The target is a BLUF domain-containing protein from Sphingomonadaceae bacteria, possibly just one domain of it. The site combines helices, a short strand and loops, and the binder is a nanobody.

Target sequence: MSNEMISSISYISTARAGLTDADFQAILEEASKRNETLGLTGLLTFNGLNFMQTLEGSKKSVGECIRLIEADRRHDGLVFFDRREIKHREFPDWRMAGIMVGQDRQHGKAQLDEILSAAEIAPETRKHFESFQSFGTPAQ

Starting nanobody: QVQLQESGGGLVQPGGSLRLSCAASGSIDSLDGMGWYRQPPGKQREWVATIRSNGRINYADSVKGRFAISRDNAKNTVYLQMNDLKPEDTAVYYCNARKDVGQSWGQGTQVTVSS

Folding the sequences together gives this model.
């Protein structure tokens, strides 16, 4: 019995100015198709200003996807802040979950709670997305 | 896009039970999953339970052990069995369905738990 290790990467970036909710939906559709082809799973979040994504799969597929992400003109200022080799996928049911978060997103927290409810989600991964949700919310 | 119709809400005393139904306009076998959310009076909508097409089930901590989600693929229907109901379970309950990156929502059914 053997399981190959899974590469997991996380990044934050700044969305192109003027990127709309419809643009985000299109990004999700593209990512879902790509992930199906490459055997990738993950979560992409958008708070109106920044993207944050965790992406997991084979080292080869993650590497290919990183090149596409770096070339994508819909965002800039990429910072890869977490990279791990893991034994089991954290998002096995999500070829690409996508959530808009922040003050004006009525369902974002509930949807994030659903996705993060799985026992497979590492505490550090949970904290990344929970912190990002707070980052997009104005302090009042 | 699949249409969802919730039913089974109502007024119930604390400790009572209700069973919610969500009928889908098409085959639920083709969906990635279905679930229940709720919106208590004056609060944000919150996640309750999800059943995925592969049979995986998850519950919010607040309902574990009291609620049970299930599905009947032949009837294209998902159920939420709610037992040992408490006043804090009072909410509008919404059915949700997921396919790829898209989502569909029902109109909601009111559950009121009051003596």
């Amino acid at each position: 019995m053997s399981n190959e290790m899974i590469s997991s990467i996380s990044y934050i970036s700044t969305a192109r100015a003027g990127l709309t909710d419809a643009d985000f939906q299109a990004i999700l559709e593209e990512a879902s198709k790509r992930n199906e082809t490459l055997g990738l799973t993950g979560l992409l979040t958008f708070n109106g200003l920044n993207f944050m994504q965790t992406l997991e799969g084979s080292k080869k597929s993650v590497g290919e996807c990183i090149r596409l992400i770096e070339a994508d003109r819909r965002h800039d200022g990429l910072v890869f802040f977490d990279r791990r080799e893991i034994k089991h996928r954290e998002f096995p049911d999500w070829r690409m979950a996508g959530i808009m978060v922040g003050q004006d997103r009525q369902h974002g927290k509930a949807q994030l709670d659903e996705i993060l409810s799985a026992a497979e989600i590492a505490p550090e991964t949970r904290k990344h997305f929970e912190s990002f949700q707070s980052f997009g919310t104005p302090a009042q | 896009q699949v249409q969802l119709q919730e039913s089974g809400g109502g007024l119930v005393q604390p400790g009572g039970s209700l069973r919610l139904s969500c009928a889908a306009s098409g085959s639920i076998d083709s969906l990635d999953g279905m679930g229940w959310y709720r919106q208590p009076p004056g609060k944000q909508r919150e996640w309750v339970a999800t059943i995925r097409s592969n049979g995986r089930i998850n519950y919010a901590d607040s309902v574990k052990g009291r609620f049970a989600i299930s599905r009947d693929n032949a009837k294209n229907t998902v159920y939420l069995q709610m037992n040992d109901l408490k006043p804090e379970d009072t909410a509008v309950y919404y059915c949700n369905a997921r396919k790829d990156v898209g989502q569909s929502w029902g109109q909601g059914t009111q559950v009121t738990v009051s003596s």

Numbering is sequential along each chain. All structures and effects on binding here are computed, and none is measured.

At the start, the binder's CDR2 faces an acidic patch: T50 hydrogen-bonds to target E114, while R52, N54 and R56 gather around target D93. In CDR3, R98 lies against target W94, and V101 against target L28 and E29. Framework residues Y37, R45, W47 and W105 meet the target between H107 and S117. Each variant is made from, and compared with, the best design so far, called the reference.

## Variant 1: R98F and Q103N

With R98F and Q103N, both in CDR3, the nanobody is predicted to bind far worse. In the reference, R98 rests on target W94 and forms a salt bridge with target E114, while Q103 hydrogen-bonds to target Q111. The variant cannot be placed reliably, so its contacts are unknown. Phenylalanine cannot replace arginine's charge, but neither change can be blamed alone.

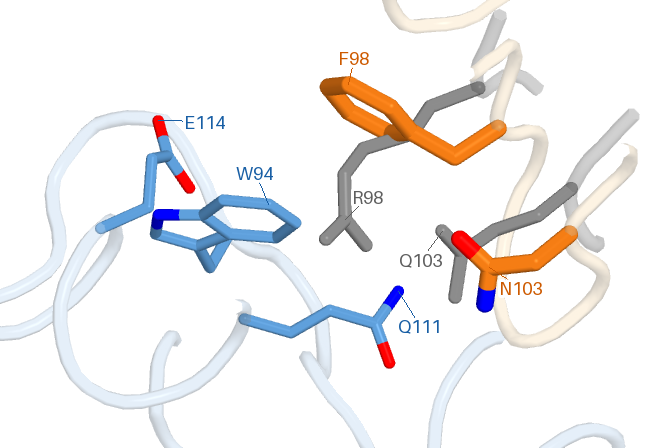
R98F and Q103N near target W94, Q111 and E114, with old side chains gray, new ones orange and target residues blue. Each close-up shows one of several predicted models, with close polar atoms joined by dashes; a bond that most other predictions lack is treated as absent in the text.

## Variant 2: S30G, D32N and K99S

Combining S30G and D32N in CDR1 with K99S in CDR3 leaves predicted binding about the same, and the reference stays. None of the original residues makes a lasting contact. N32 now lies against target W94, and S99 grazes it. Binder R52 gains a salt bridge to target E114 but loses its hydrogen bond to the target's D93 backbone, so gains and losses may cancel.

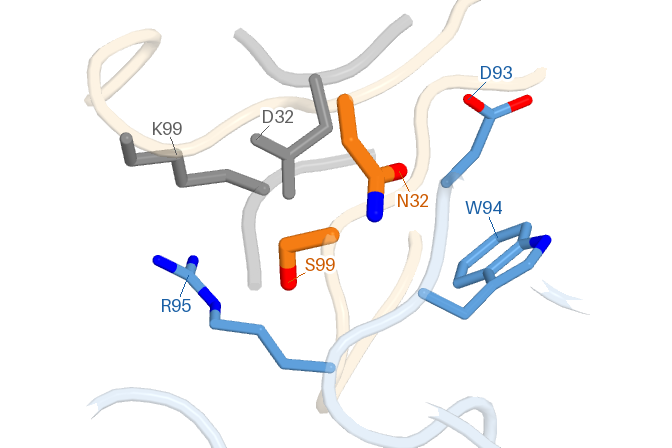
D32N and K99S with target D93, W94 and R95.

## Variant 3: N58L and Q103N

N58L in CDR2, paired with Q103N, is predicted to bind better, and both enter the reference. Binder position 58 only brushes the target near S117, before and after. The shorter amide at 103 keeps the hydrogen bond to target Q111. Such similar contacts neither explain the gain nor show which change brings it, though the result casts suspicion on R98F in variant 1.

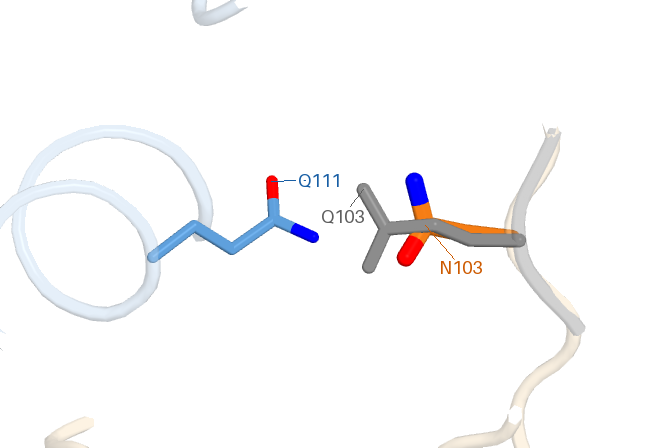
Q103N beside target Q111.

## Variant 4: K99S

K99S alone is predicted to bind far worse and is dropped. Binder K99 has no persistent contact with the target, and the variant yields no trustworthy complex, so contacts offer no explanation. An indirect effect on the shape of CDR3 is possible, but it would have to depend on context, since variant 2 tolerates this change.

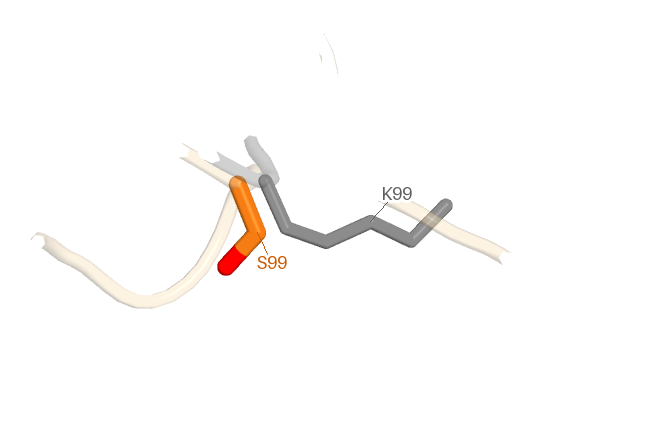
K99S laid onto the earlier design's pose, with no target residue close enough to draw.

## Variant 5: R52L and N54Y

Predicted binding is worse with R52L and N54Y in CDR2, and neither is kept. R52 lies against target D93 and W94, whereas leucine reaches only D93. N54 hydrogen-bonds to that aspartate, whereas tyrosine finds no stable partner. Binder R98 also loses contact with target W94. The pair probably removes polar groups that suit this acidic loop.

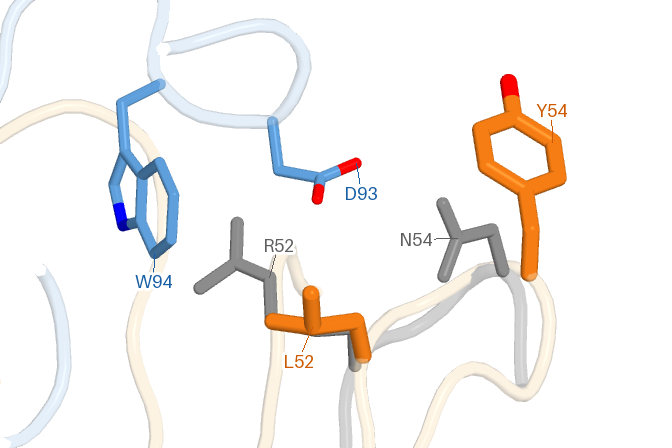
R52L and N54Y with target D93 and W94.

## Variant 6: D32N

On its own, D32N is predicted to bind better, and it joins the reference. The binder's aspartate makes no lasting contact, but asparagine hydrogen-bonds to the backbone of target D93 and sits against W94. A neutral amide can donate a hydrogen bond and plausibly avoids repulsion from the acidic loop, although no net benefit appears alongside the other changes in variant 2.

Contacts also shift elsewhere. Binder R98 and D100 gain hydrogen bonds to target Q111 and S32 respectively, while binder Y37 and R98 lose their polar links to target E114.

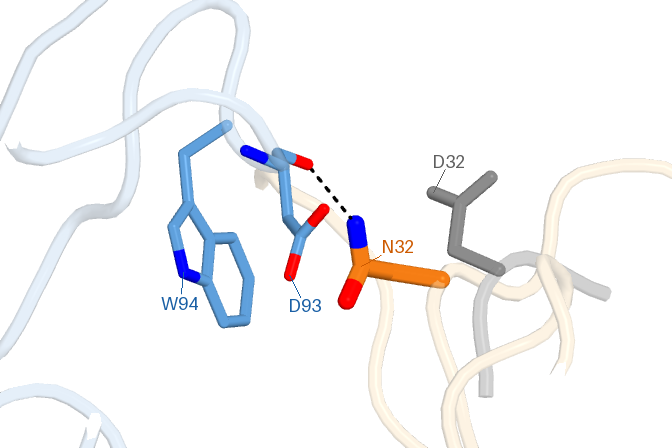
D32N beside target D93 and W94.

## Variant 7: N54D and N103F

The variant carrying N54D and N103F is predicted to bind far worse and is set aside. D54 loses the hydrogen bond to target D93, probably because like charges repel. F103 trades a hydrogen bond to target Q111 for packing against I99 and Q111. Binder N32 and R52 also lose their hold on target W94. Either change could drive the decline.

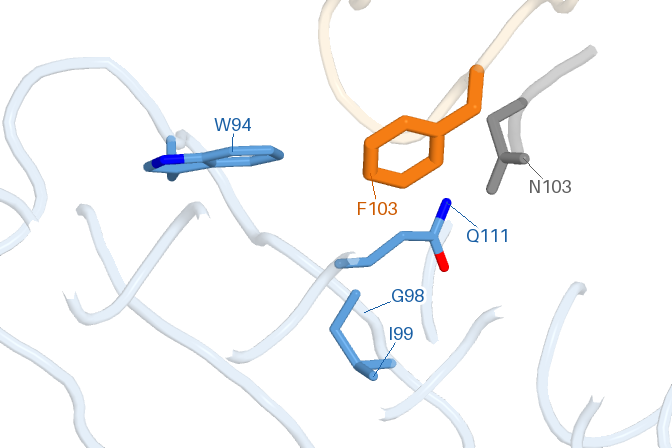
N103F among target W94, G98, I99 and Q111.

## Variant 8: K99S

Applied to the present reference, K99S leaves predicted binding essentially unchanged and is not adopted. Lysine and serine both merely skim target W94, while a hydrogen bond to target Q111 passes from binder R98 to binder N96. Both variants that tolerate S99 contain N32, which may steady the interface, though that is only an inference.

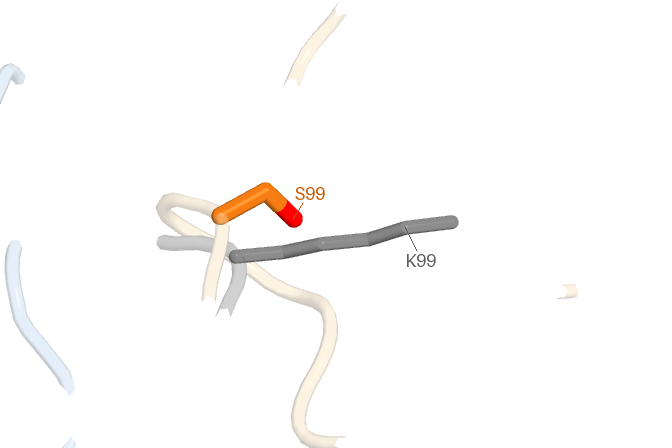
K99S, with no target residue near enough to show.

## Variant 9: R98T and V101I

Together, R98T and V101I are predicted to bind worse, so the reference stands. Threonine still meets target W94 but lacks arginine's hydrogen bonds to the target's G98 backbone and Q111, presumably for want of reach. Isoleucine keeps valine's contact with target E29 but not L28. Binder N103 also releases target Q111. The two changes' shares cannot be separated.

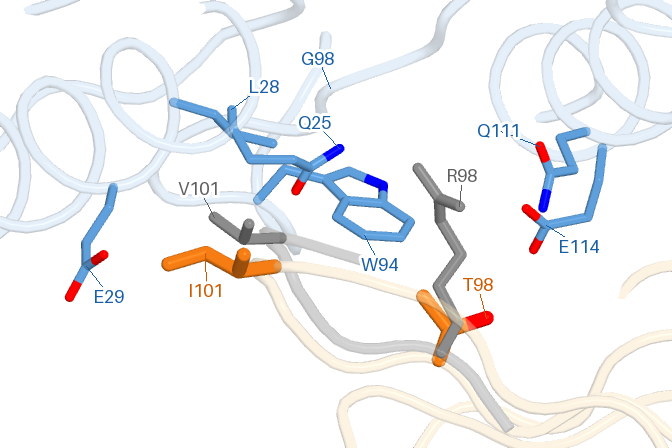
R98T and V101I with target residues including L28, E29, W94, G98 and Q111.

## Variant 10: N32M, R52N and D100S

N32M, R52N and D100S make predicted binding worse, and all are discarded. M32 loses the hydrogen bond to the target's D93 backbone, and N52 loses the salt bridges to target D93 and E114. S100 gives up hydrogen bonds to target S32 and the R95 backbone. Only glancing contacts remain at these positions, so any of them could contribute.

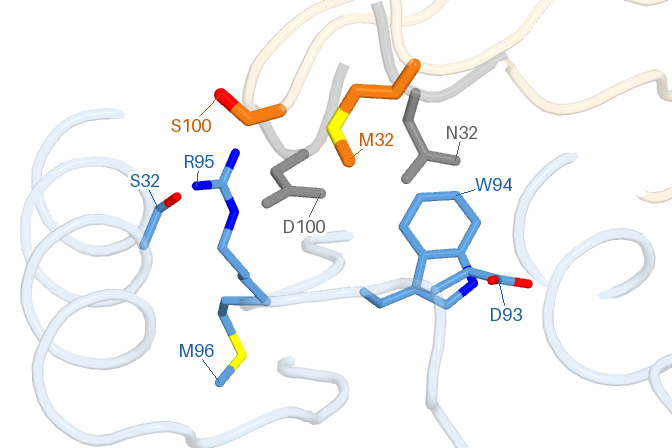
D100S and N32M with target S32, D93, W94, R95 and M96.

## Variant 11: L58E

L58E is predicted to bind worse, and leucine stays. Leucine lightly touches target E114, S117 and A118, while glutamate sits more firmly against S117. Closer contact need not help: a negative charge near target E114 may cost more than the packing returns.

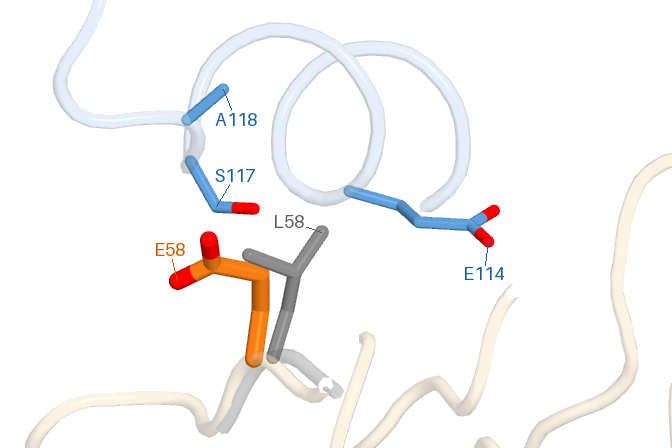
L58E near target E114, S117 and A118.

## Variant 12: T50L

With T50L in CDR2, the nanobody is predicted to bind far worse, and the change is rejected. Threonine both touches and hydrogen-bonds to target E114, but leucine only touches it. Binder N32 also loses its bond to the target's D93 backbone. A bulkier, nonpolar group against a carboxylate is probably costly, even though binder Y37 and R98 gain polar links to it.

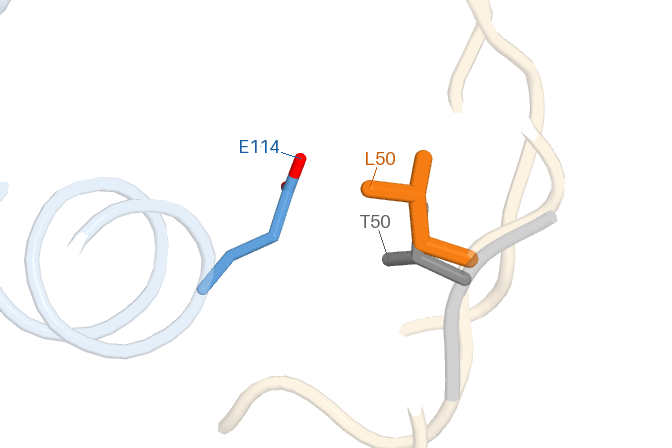
T50L beside target E114.

## Variant 13: T50K

T50K is predicted to bind worse, so threonine remains. Lysine replaces the hydrogen bond to target E114 with a salt bridge, but binder R52 loses its own bridge to that glutamate and its contact with target W94. The positive side chains may compete. Taken with T50L, this suggests that a small hydroxyl-bearing residue fits better than either a larger hydrophobe or a long cation.

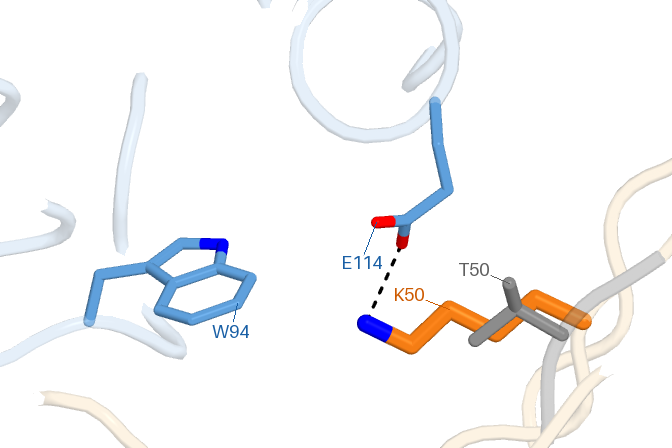
T50K with target W94 and E114.

## Variant 14: L31F, G33A and N54S

The combination of L31F and G33A in CDR1 with N54S is predicted to bind better and becomes the reference. Binder position 31 makes no sustained contact either way. Alanine adds a methyl group and meets target W94, which glycine does not, and serine preserves the hydrogen bond to target D93.

Elsewhere, binder R52 gains a hydrogen bond to the target's E114 backbone, L58 settles against target A118, and R56 loses its salt bridge to target D93. Closer packing is a plausible reason, but no single change can take the credit.

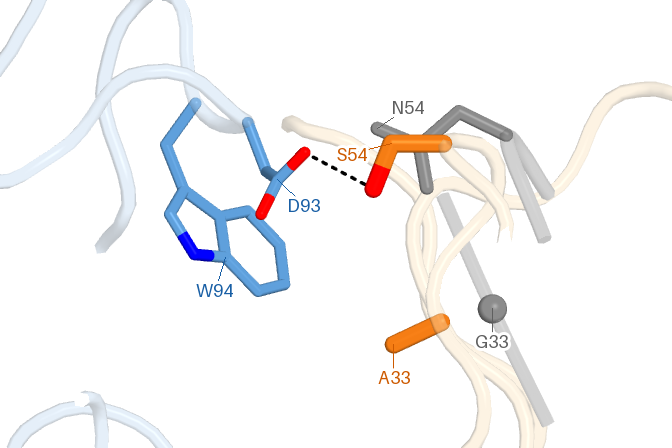
N54S and G33A with target D93 and W94.

## Variant 15: R56F and D100Y

Predicted binding is far worse with R56F and D100Y, and neither is retained. Phenylalanine loses arginine's salt bridge to target E120 and hardly reaches it. Tyrosine still lies against target S32 and R95, but without aspartate's hydrogen bonds. Aromatic bulk seems a poor substitute for polar pairing at one or both positions.

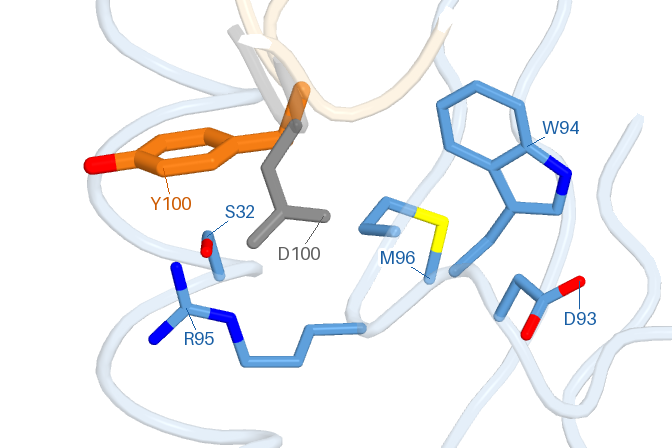
D100Y with target S32, D93, W94, R95 and M96.

## What the predictions favor

The best design is variant 14, which carries L31F, D32N, G33A, N54S, N58L and Q103N. It is predicted to bind far better than the start, and its interface is modelled with confidence.

Final nanobody: QVQLQESGGGLVQPGGSLRLSCAASGSIDSFNAMGWYRQPPGKQREWVATIRSSGRILYADSVKGRFAISRDNAKNTVYLQMNDLKPEDTAVYYCNARKDVGNSWGQGTQVTVSS

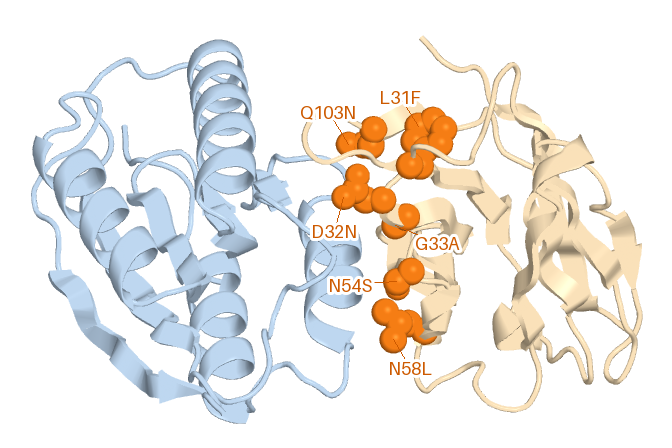
The final complex, with the target pale blue, the binder pale orange and side chains that differ from the start as orange spheres.

The predictions favor answering the target's acidic D93, E114 and E120 with hydrogen-bond donors and well-placed positive charge. On the binder, that means a neutral amide at 32, threonine at 50, a small neutral donor at 54, and arginines at 52 and 56. Target W94 is covered by binder N32, a compact A33 and the long R98. Binder D100 supplies hydrogen-bond acceptors, while V101, L58 and the framework's Y37, R45, W47 and W105 provide the surrounding packing.

The predictions disfavor acidic residues at binder positions 32 and 58, and probably 54, as well as leucine or lysine at 50. They also argue against exchanging the charged residues at 52, 56, 98 and 100 for hydrophobic or shorter neutral ones, although that evidence comes only from combined changes.